# Nanobody design against a T9SS type A sorting domain-containing protein

The target is a T9SS type A sorting domain-containing protein from Verrucomicrobiota, and the sequence shown may be just one domain of it. The site is a face of β-strands and their surrounding loops, and the binder is a 121-residue nanobody.

Target sequence: MKHSLLKTLAILILAGSSIGTAAAEGPLPFEVKVGDQAATHKAGEPFAQIEKPVAADAGISIGNKAEMTIINVHKTAADGVTPDQSAQTAIIILQGTNAGKLDQTMDKQKLSPGKYLLSISSGENTATIKFEVK

Starting design: EVQLVESGGGLVQPGGSLRLSCAASGSISGINMMAWYRQAPGKGRELVAGILNDRYIVYADSVKGRFTISRDNAKNTLYLQMNSLRPEDTAVYYCAFINFGTSPYGMDKYWGQGTLVTVSS

Predicted starting complex, target first:
């Protein structure tokens, strides 16, 4: 029992240290919602995440006001973090708004089922969120 | 790795014009955006204009109709033509290269050193 607690604590420390950025390990610099779910950071995970799969046209909202927000939607392998090199990256630009939808990409791409990273640049802040499309 | 070198900043009167240049070198591949950001004294960096995939051009609302972004892909050089300059445009202007899809964080940003634009009487 003590050994499993120590291993859990060591894993959490190593994950935090290996990322090396406050945004990746600490609280999100702004709120992120996808499909009416708020992203939360689980212990031992490198990124905040949306707990349940969302529709391919789910809404996005961020709790940051900036004139322009750039969002990269990046399909991953099953591990939720390794880029799937065979998949297209989708880009969403929010100009004058803090809300949009996953299907409003610049190339009009629709997301296939799978695991993704949502990478957000808004003002000086960045956030990366794991999520899944059903 | 990408290196960016800006030039073309200076002192100009209100209503004047300047053209900024950004020479890019290094490994430029994949889905990317080249962009101009600016930072006024005491403020954060803000996006001014960008070109995504040599196809989609975006402008901040504050510069639409006055600024024109363009890219010469043969020279890997980004330009910003700034017309009808106002004192509010006074800032350090940074060239940025933003790579998507290959970063472990989904987005890599590279910055130049900046070029100062001062709009004053």
């Amino acid at each position: 029992m003590k050994h499993s607690l120590l291993k859990t604590l060591a894993i959490l420390i190593l994950a935090g240290s290996s990322i090396g950025t406050a945004a990746a390990e600490g609280p999100l610099p702004f709120e992120v919602k996808v499909g009416d779910q708020a992203a939360t950071h689980k212990a031992g995970e490198p990124f905040a995440q949306i707990e349940k799969p969302v529709a391919a046209d789910a809404g996005i909202s961020i709790g940051n006001k900036a004139e322009m927000t750039i969002i990269n939607v990046h399909k991953t392998a099953a591990d939720g973090v390794t880029p799937d090199q065979s998949a297209q990256t989708a880009i969403i630009i929010l100009q004058g708004t803090n809300a949009g939808k996953l299907d409003q990409t610049m190339d009009k791409q629709k997301l296939s089922p799978g695991k993704y990273l949502l990478s957000i640049s808004s003002g000086e802040n960045t956030a990366t969120i794991k999520f899944e499309v059903k | 790795e990408v290196q960016l070198v800006e030039s073309g900043g200076g002192l100009v009167q209100p209503g004047g014009s300047l053209r900024l240049s950004c020479a890019a070198s290094g490994s430029i591949s994949g889905i990317n955006m080249m962009a101009w950001y600016r930072q006024a004294p005491g403020k954060g960096r803000e996006l001014v204009a960008g070109i995504l995939n040599d196809r989609y051009i975006v402008y901040a609302d504050s510069v639409k109709g006055r600024f024109t972004i363009s890219r010469d892909n043969a020279k890997n050089t980004l330009y910003l033509q700034m017309n009808s300059l106002r004192p509010e445009d006074t800032a350090v202007y940074y060239c940025a290269f933003i790579n998507f899809g290959t970063s472990p964080y989904g987005m890599d940003k590279y910055w130049g050193q900046g070029t100062l634009v001062t709009v004053s009487s």

Numbering runs sequentially along each chain and follows no antibody scheme. All structures here are predictions, and the binding outcomes are computed from them, not measured. Each mutant is built on the running best, initially the starting design, and compared with it.

## 1. Y56M and F100M

Changing Y to M at position 56 (CDR2) and F to M at position 100 (CDR3) is predicted to leave the binder about as potent as the running best. M56 keeps target M106 and reaches I93, but gives up the tyrosine's packing and hydrogen bond with target D107. M100 still lies against target I70 and I91, though no longer N72.

The pose shifts, parting binder D61 from target Q95 and binder E46 from the like-charged target E67. Methionine may preserve enough nonpolar contact to stand in for the rings. Neither change is kept.

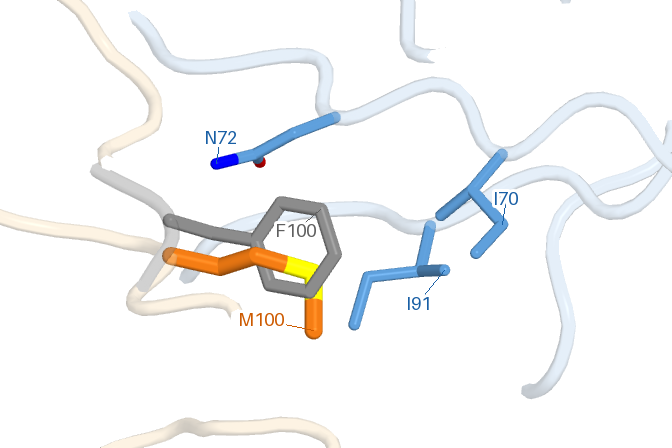
F to M at position 100 near target I70, N72 and I91, with the old binder laid onto the new pose; the old side chain is gray, the new one orange and target residues blue. Only one of the repeated predictions is pictured each time, with dashes for its possible hydrogen bonds; the discussion ignores those that don't recur across predictions.

## 2. G101Y and P104R

With G to Y at position 101 and P to R at position 104, both in CDR3, the mutant is expected to match the running best. The backbone hydrogen bond from binder G101 to target H74 disappears, and the new side chains only graze the target, Y101 at T89 and R104 at P83.

In the shifted pose, binder Y105 and Y110 pick up target A23 and I19, while contacts with target T89, Q95 and D107 are lost elsewhere. These gains and losses may cancel. The running best stands.

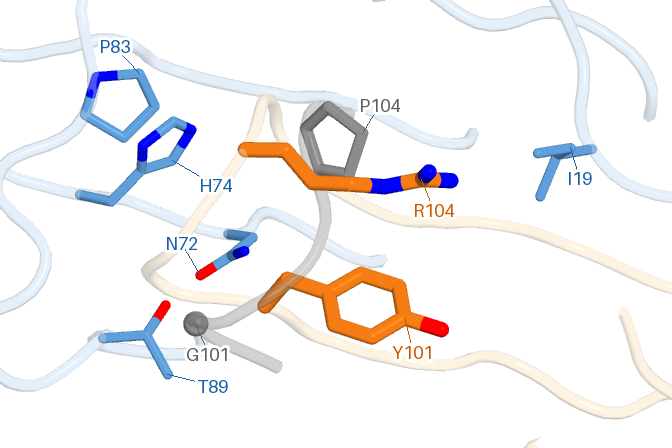
G to Y at position 101 and P to R at position 104, with target I19, N72, H74, P83 and T89.

## 3. L52A and G106N

The mutant with L to A at position 52 (CDR2) and G to N at position 106 (CDR3) is predicted to bind less avidly than the running best. Beforehand, binder L52 rests on target I91 and M106, and the binder G106 backbone hydrogen-bonds to target N72.

The mutant cannot be placed reliably, so its contacts are unknown. Alanine removes hydrophobic bulk and asparagine restricts a flexible backbone, and either could be responsible. Both are dropped.

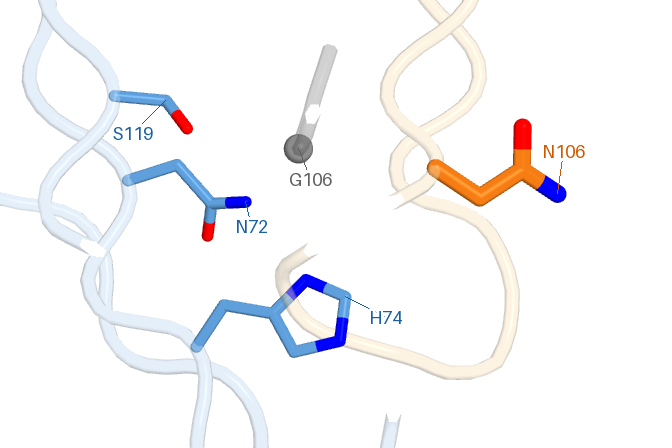
G to N at position 106, with the mutant laid onto the earlier design's pose, near target N72, H74 and S119.

## 4. Y105R

For Y to R at position 105 in CDR3, the computed result is much tighter binding. The tyrosine lies against target F47 and makes backbone hydrogen bonds to target S119 and T128. Arginine retains only the bond to T128.

In the binder's framework, R45 gains packing on target E124 and L47 on target I70. Removing the ring may let the binder seat better, but the contacts do not readily explain so large a gain. This mutant becomes the running best.

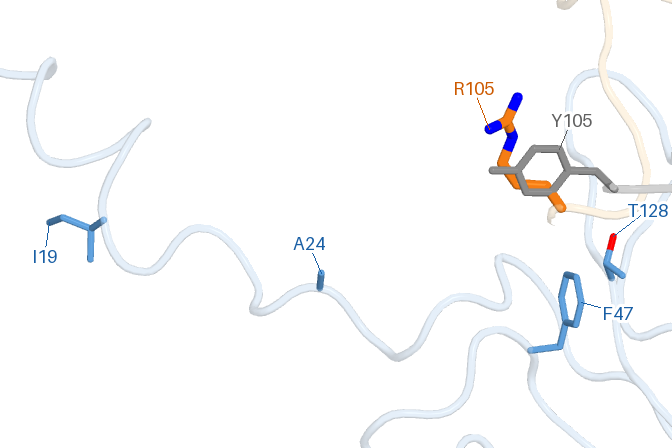
Y to R at position 105, with target I19, A24, F47 and T128.

## 5. P104L

Changing P to L at position 104 sends predicted binding downward. Proline only brushes target F47, and leucine adds no more than glancing contact with target V81 and T82. The pose shifts, and binder M107 comes off target S121. A bulky hydrophobic group with nowhere to bury itself may disturb the loop. Proline stays.

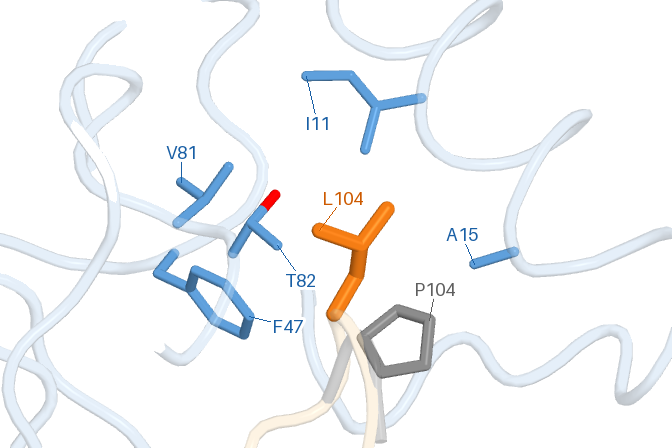
P to L at position 104, with the old binder laid onto the new pose, near target F47, V81 and T82.

## 6. Y59R

Introducing Y to R at position 59 in CDR2 leaves predicted affinity about the same. Either residue hydrogen-bonds to target Q95 through the backbone, which probably explains why a very different side chain is tolerated. The change is not kept.

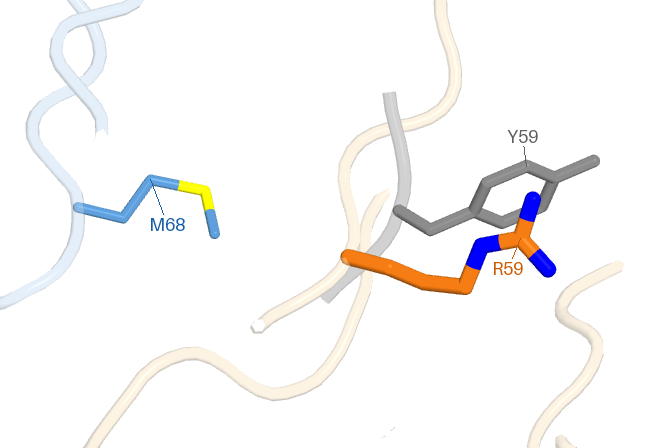
Y to R at position 59, with target M68.

## 7. L52M and P104D

Together, L to M at position 52 and P to D at position 104 are predicted to make the binder less potent than the running best. M52 keeps target I91 and adds M106, while D104, like proline, hardly meets target F47. The pose shifts, and binder L47 loses target I70.

The acidic side chain finds no partner and may be the liability, but this pair cannot separate the effects. Neither change is carried forward.

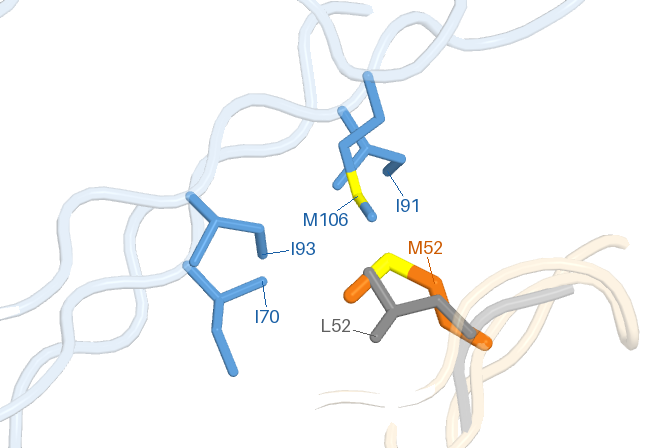
L to M at position 52, with the old binder laid onto the new pose, near target I70, I91, I93 and M106.

## 8. L52M and N53W

With L to M at position 52 and N to W at position 53, the mutant is expected to outperform the running best. In CDR2, N53 scarcely reaches target I91, whereas W53 spreads across target N72, T89 and I91. Binder position 52 trades target I91 for I70.

The pose shifts, bringing binder Y56 onto target I91 and binder F100 onto target S119 and S121. Binder I31, R45 and R105 lose contacts with target T89, E124 and T128, respectively. The broad indole ring plausibly covers underused surface, though neither change is tested alone. Both enter the running best.

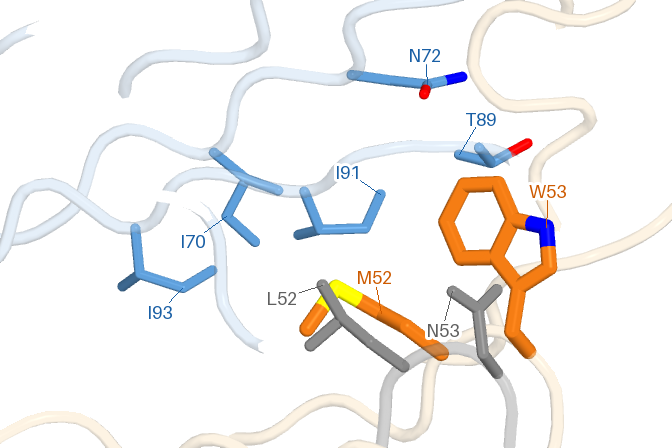
L to M at position 52 and N to W at position 53, with target I70, N72, T89, I91 and I93.

## 9. F100Y

The mutant with F to Y at position 100 is predicted to bind less avidly than the running best. F100 covers target I70, I71, N72, S119 and S121, and its backbone hydrogen-bonds to N72. Tyrosine loses that bond and the I71 contact, and binder K109 leaves target T126.

New contacts with target E124 and S119 do not compensate. The added hydroxyl may fit poorly in this closely packed spot. Phenylalanine stays.

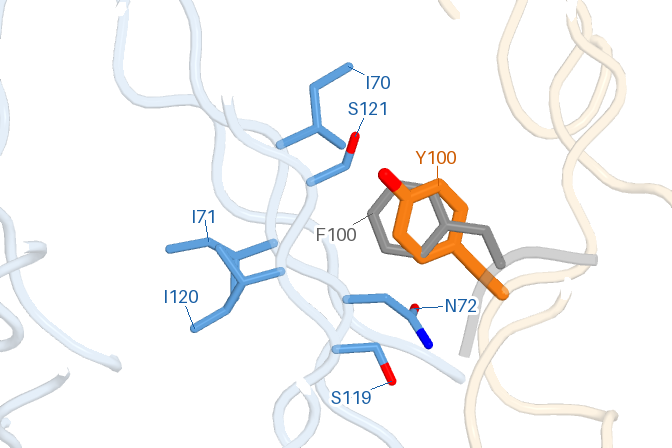
F to Y at position 100, with target I70, I71, N72, S119, I120 and S121.

## 10. Y59F

For Y to F at position 59, computed binding is essentially unaltered. The backbone bond to target Q95 survives removal of the hydroxyl, again suggesting that the side chain contributes little. The running best stands.

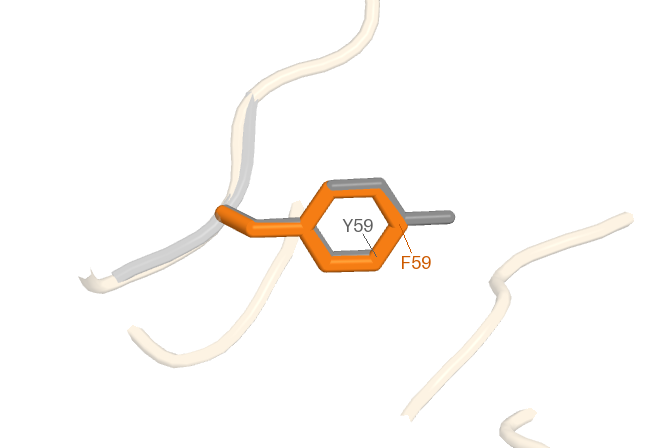
Y to F at position 59, with the old binder laid onto the new pose and no target residue near enough to draw.

## 11. T102S

Changing T to S at position 102 in CDR3 moves predicted binding neither up nor down. Threonine sits against target H74, while the smaller serine only skims target H74, P83 and Q85.

Binder Y56 loses packing on target D107, but the binder G101 backbone bonds to H74 and binder R45 packs on target E124, perhaps balancing the losses. Serine is not adopted.

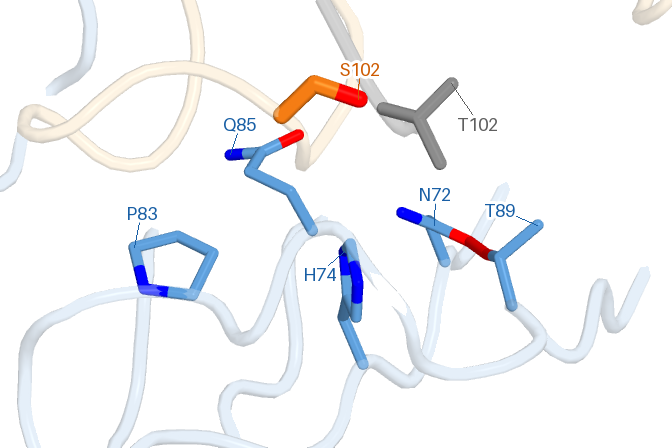
T to S at position 102, with target N72, H74, P83, Q85 and T89.

## 12. P104S

Introducing P to S at position 104 leaves predicted affinity roughly unchanged. Both residues lie at the fringe of target F47 and P83, and the binder G106 backbone gains a hydrogen bond to target S119. Proline's rigidity therefore seems dispensable. The change is not kept.

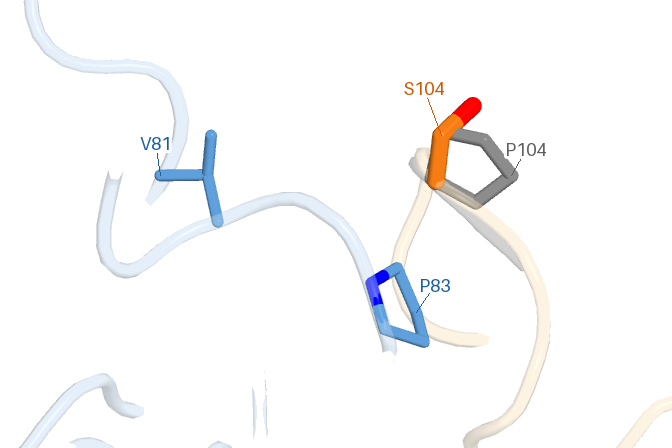
P to S at position 104, with target V81 and P83.

## 13. R55A

Changing R to A at position 55 in CDR2 is predicted to make the binder less potent than the running best. Arginine forms a salt bridge with target D107, whereas alanine makes no lasting contact. Neighboring binder Y56 also loses its hydrogen bond and packing with D107.

The charge pair appears to anchor this part of CDR2, and a new backbone bond from binder G106 to target S119 does not make up for it. Arginine stays.

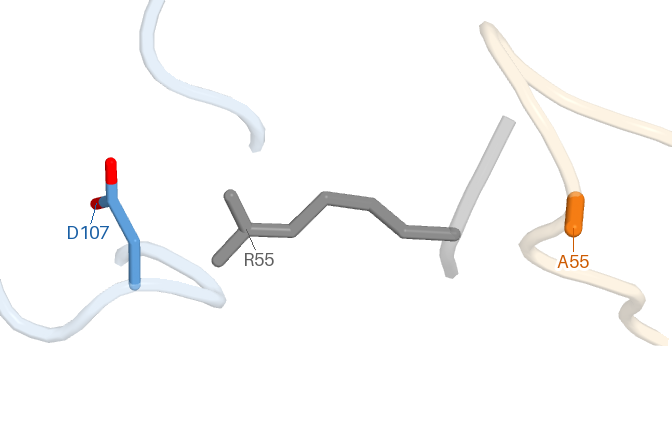
R to A at position 55, with target D107.

## 14. G106E

With G to E at position 106, the running best is expected to remain the better binder. Glycine lies lightly against target F47, S119 and T128, while glutamate finds no stable partner.

The pose shifts, and binder K109 loses target T126, although binder P104 gains target V81 and L117 and binder R45 gains target E124. The loop may need glycine's small size or flexibility here. The change is dropped.

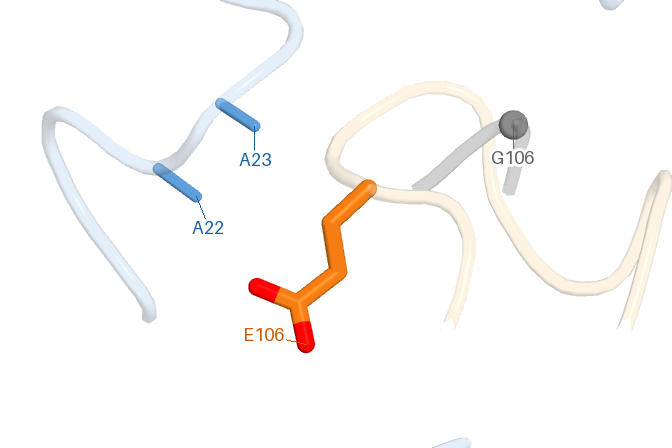
G to E at position 106, with the old binder laid onto the new pose, near target A22 and A23.

## 15. Y56F

The mutant with Y to F at position 56 is expected to bind about as well as the running best. The ring still covers target I91, M106 and D107, and only the hydrogen bond to D107 goes. As in mutant 1, nonpolar packing seems to matter more than the hydroxyl. The running best keeps tyrosine.

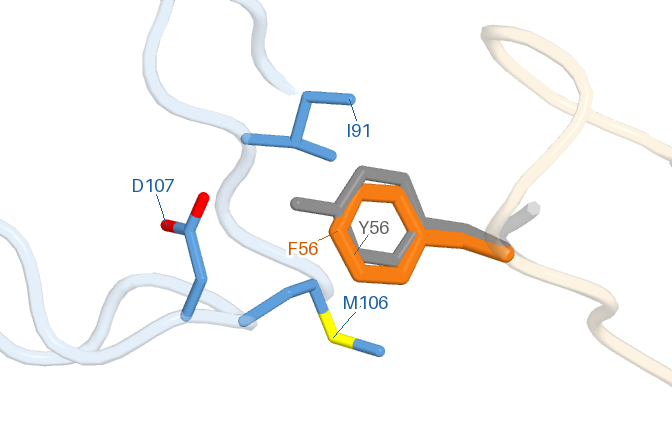
Y to F at position 56, with the old binder laid onto the new pose, near target I91, M106 and D107.

## 16. G106L

For G to L at position 106, the computed result is weaker binding. Leucine merely grazes target F47 and T128 and loses glycine's light contact with target S119. Binder W53 slips off target T89, while binder R45 gains target E124.

Both charged and nonpolar replacements fare worse, which points to size or backbone freedom as the constraint. Glycine stays.

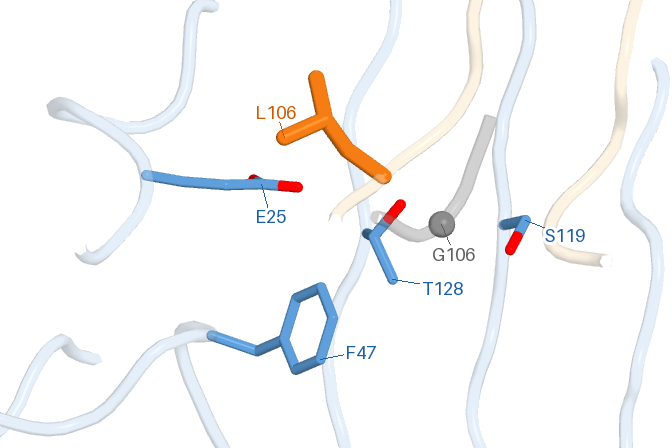
G to L at position 106, with target E25, F47, S119 and T128.

## 17. M33N

Changing M to N at position 33 in CDR1 sends predicted binding sharply downward. Methionine rests on target I70, and the shorter, polar asparagine exchanges this for a hydrogen bond to target N72. The pose shifts, with binder W53 losing target N72 and binder F100 losing target S121.

Contacts gained with target Q85, E124 and T128 do not offset this. M33 probably helps seat the aromatic side chains as well as covering I70, and it is retained.

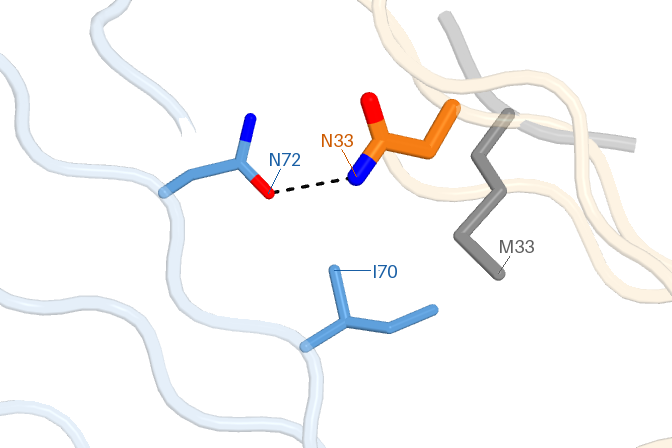
M to N at position 33, with target I70 and N72.

## 18. T102Y

Introducing T to Y at position 102 increases predicted affinity. Tyrosine keeps threonine's contact with target H74 and extends onto the target loop residues P83 and Q85.

The binder G101 backbone bonds to H74 and binder R45 packs on target E124, but serine produces those contacts too, with no benefit. The ring's longer reach is therefore the likelier cause. This mutant becomes the running best.

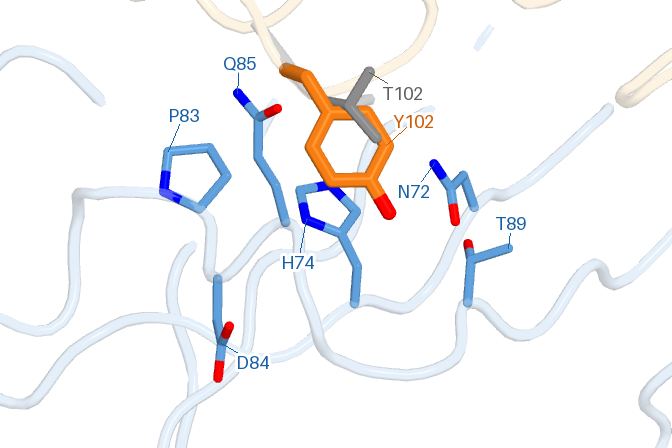
T to Y at position 102, with target N72, H74, P83, D84, Q85 and T89.

## What the target wants from a binder

The best design overall carries L to M at position 52, N to W at position 53, T to Y at position 102 and Y to R at position 105. It is predicted to bind far better than the starting design, and its interface is modelled with confidence.

Final design: EVQLVESGGGLVQPGGSLRLSCAASGSISGINMMAWYRQAPGKGRELVAGIMWDRYIVYADSVKGRFTISRDNAKNTLYLQMNSLRPEDTAVYYCAFINFGYSPRGMDKYWGQGTLVTVSS

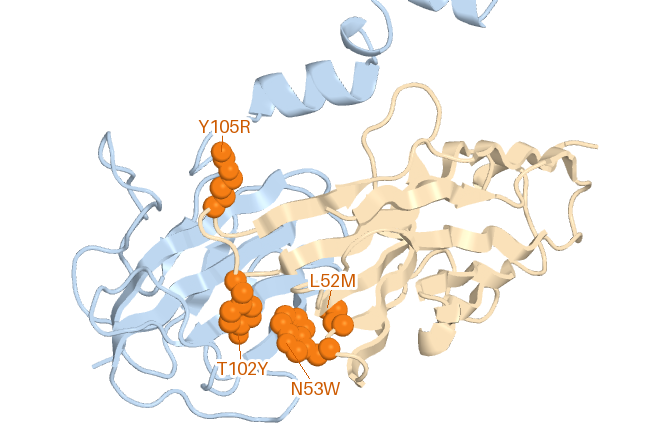
The final complex, with the target pale blue, the binder pale orange and the side chains that differ from the start as orange spheres.

The predictions favor nonpolar cover over the target's strand face around M68, I70 and I91, supplied by binder M33, L47, M52, W53, V58 and F100. At the edges, they favor a positive charge at binder position 55 opposite target D107, nonpolar bulk at 56 over target M106, and a large aromatic at 102 reaching target H74, P83 and Q85. They strongly prefer arginine to tyrosine at binder position 105, for reasons that remain unclear.

Binder position 59 works through its backbone and tolerates varied side chains. The predictions argue against a short polar residue at binder position 33, removing the arginine at 55, a hydroxyl on the ring at 100, leucine at 104, and replacing the glycine at 106.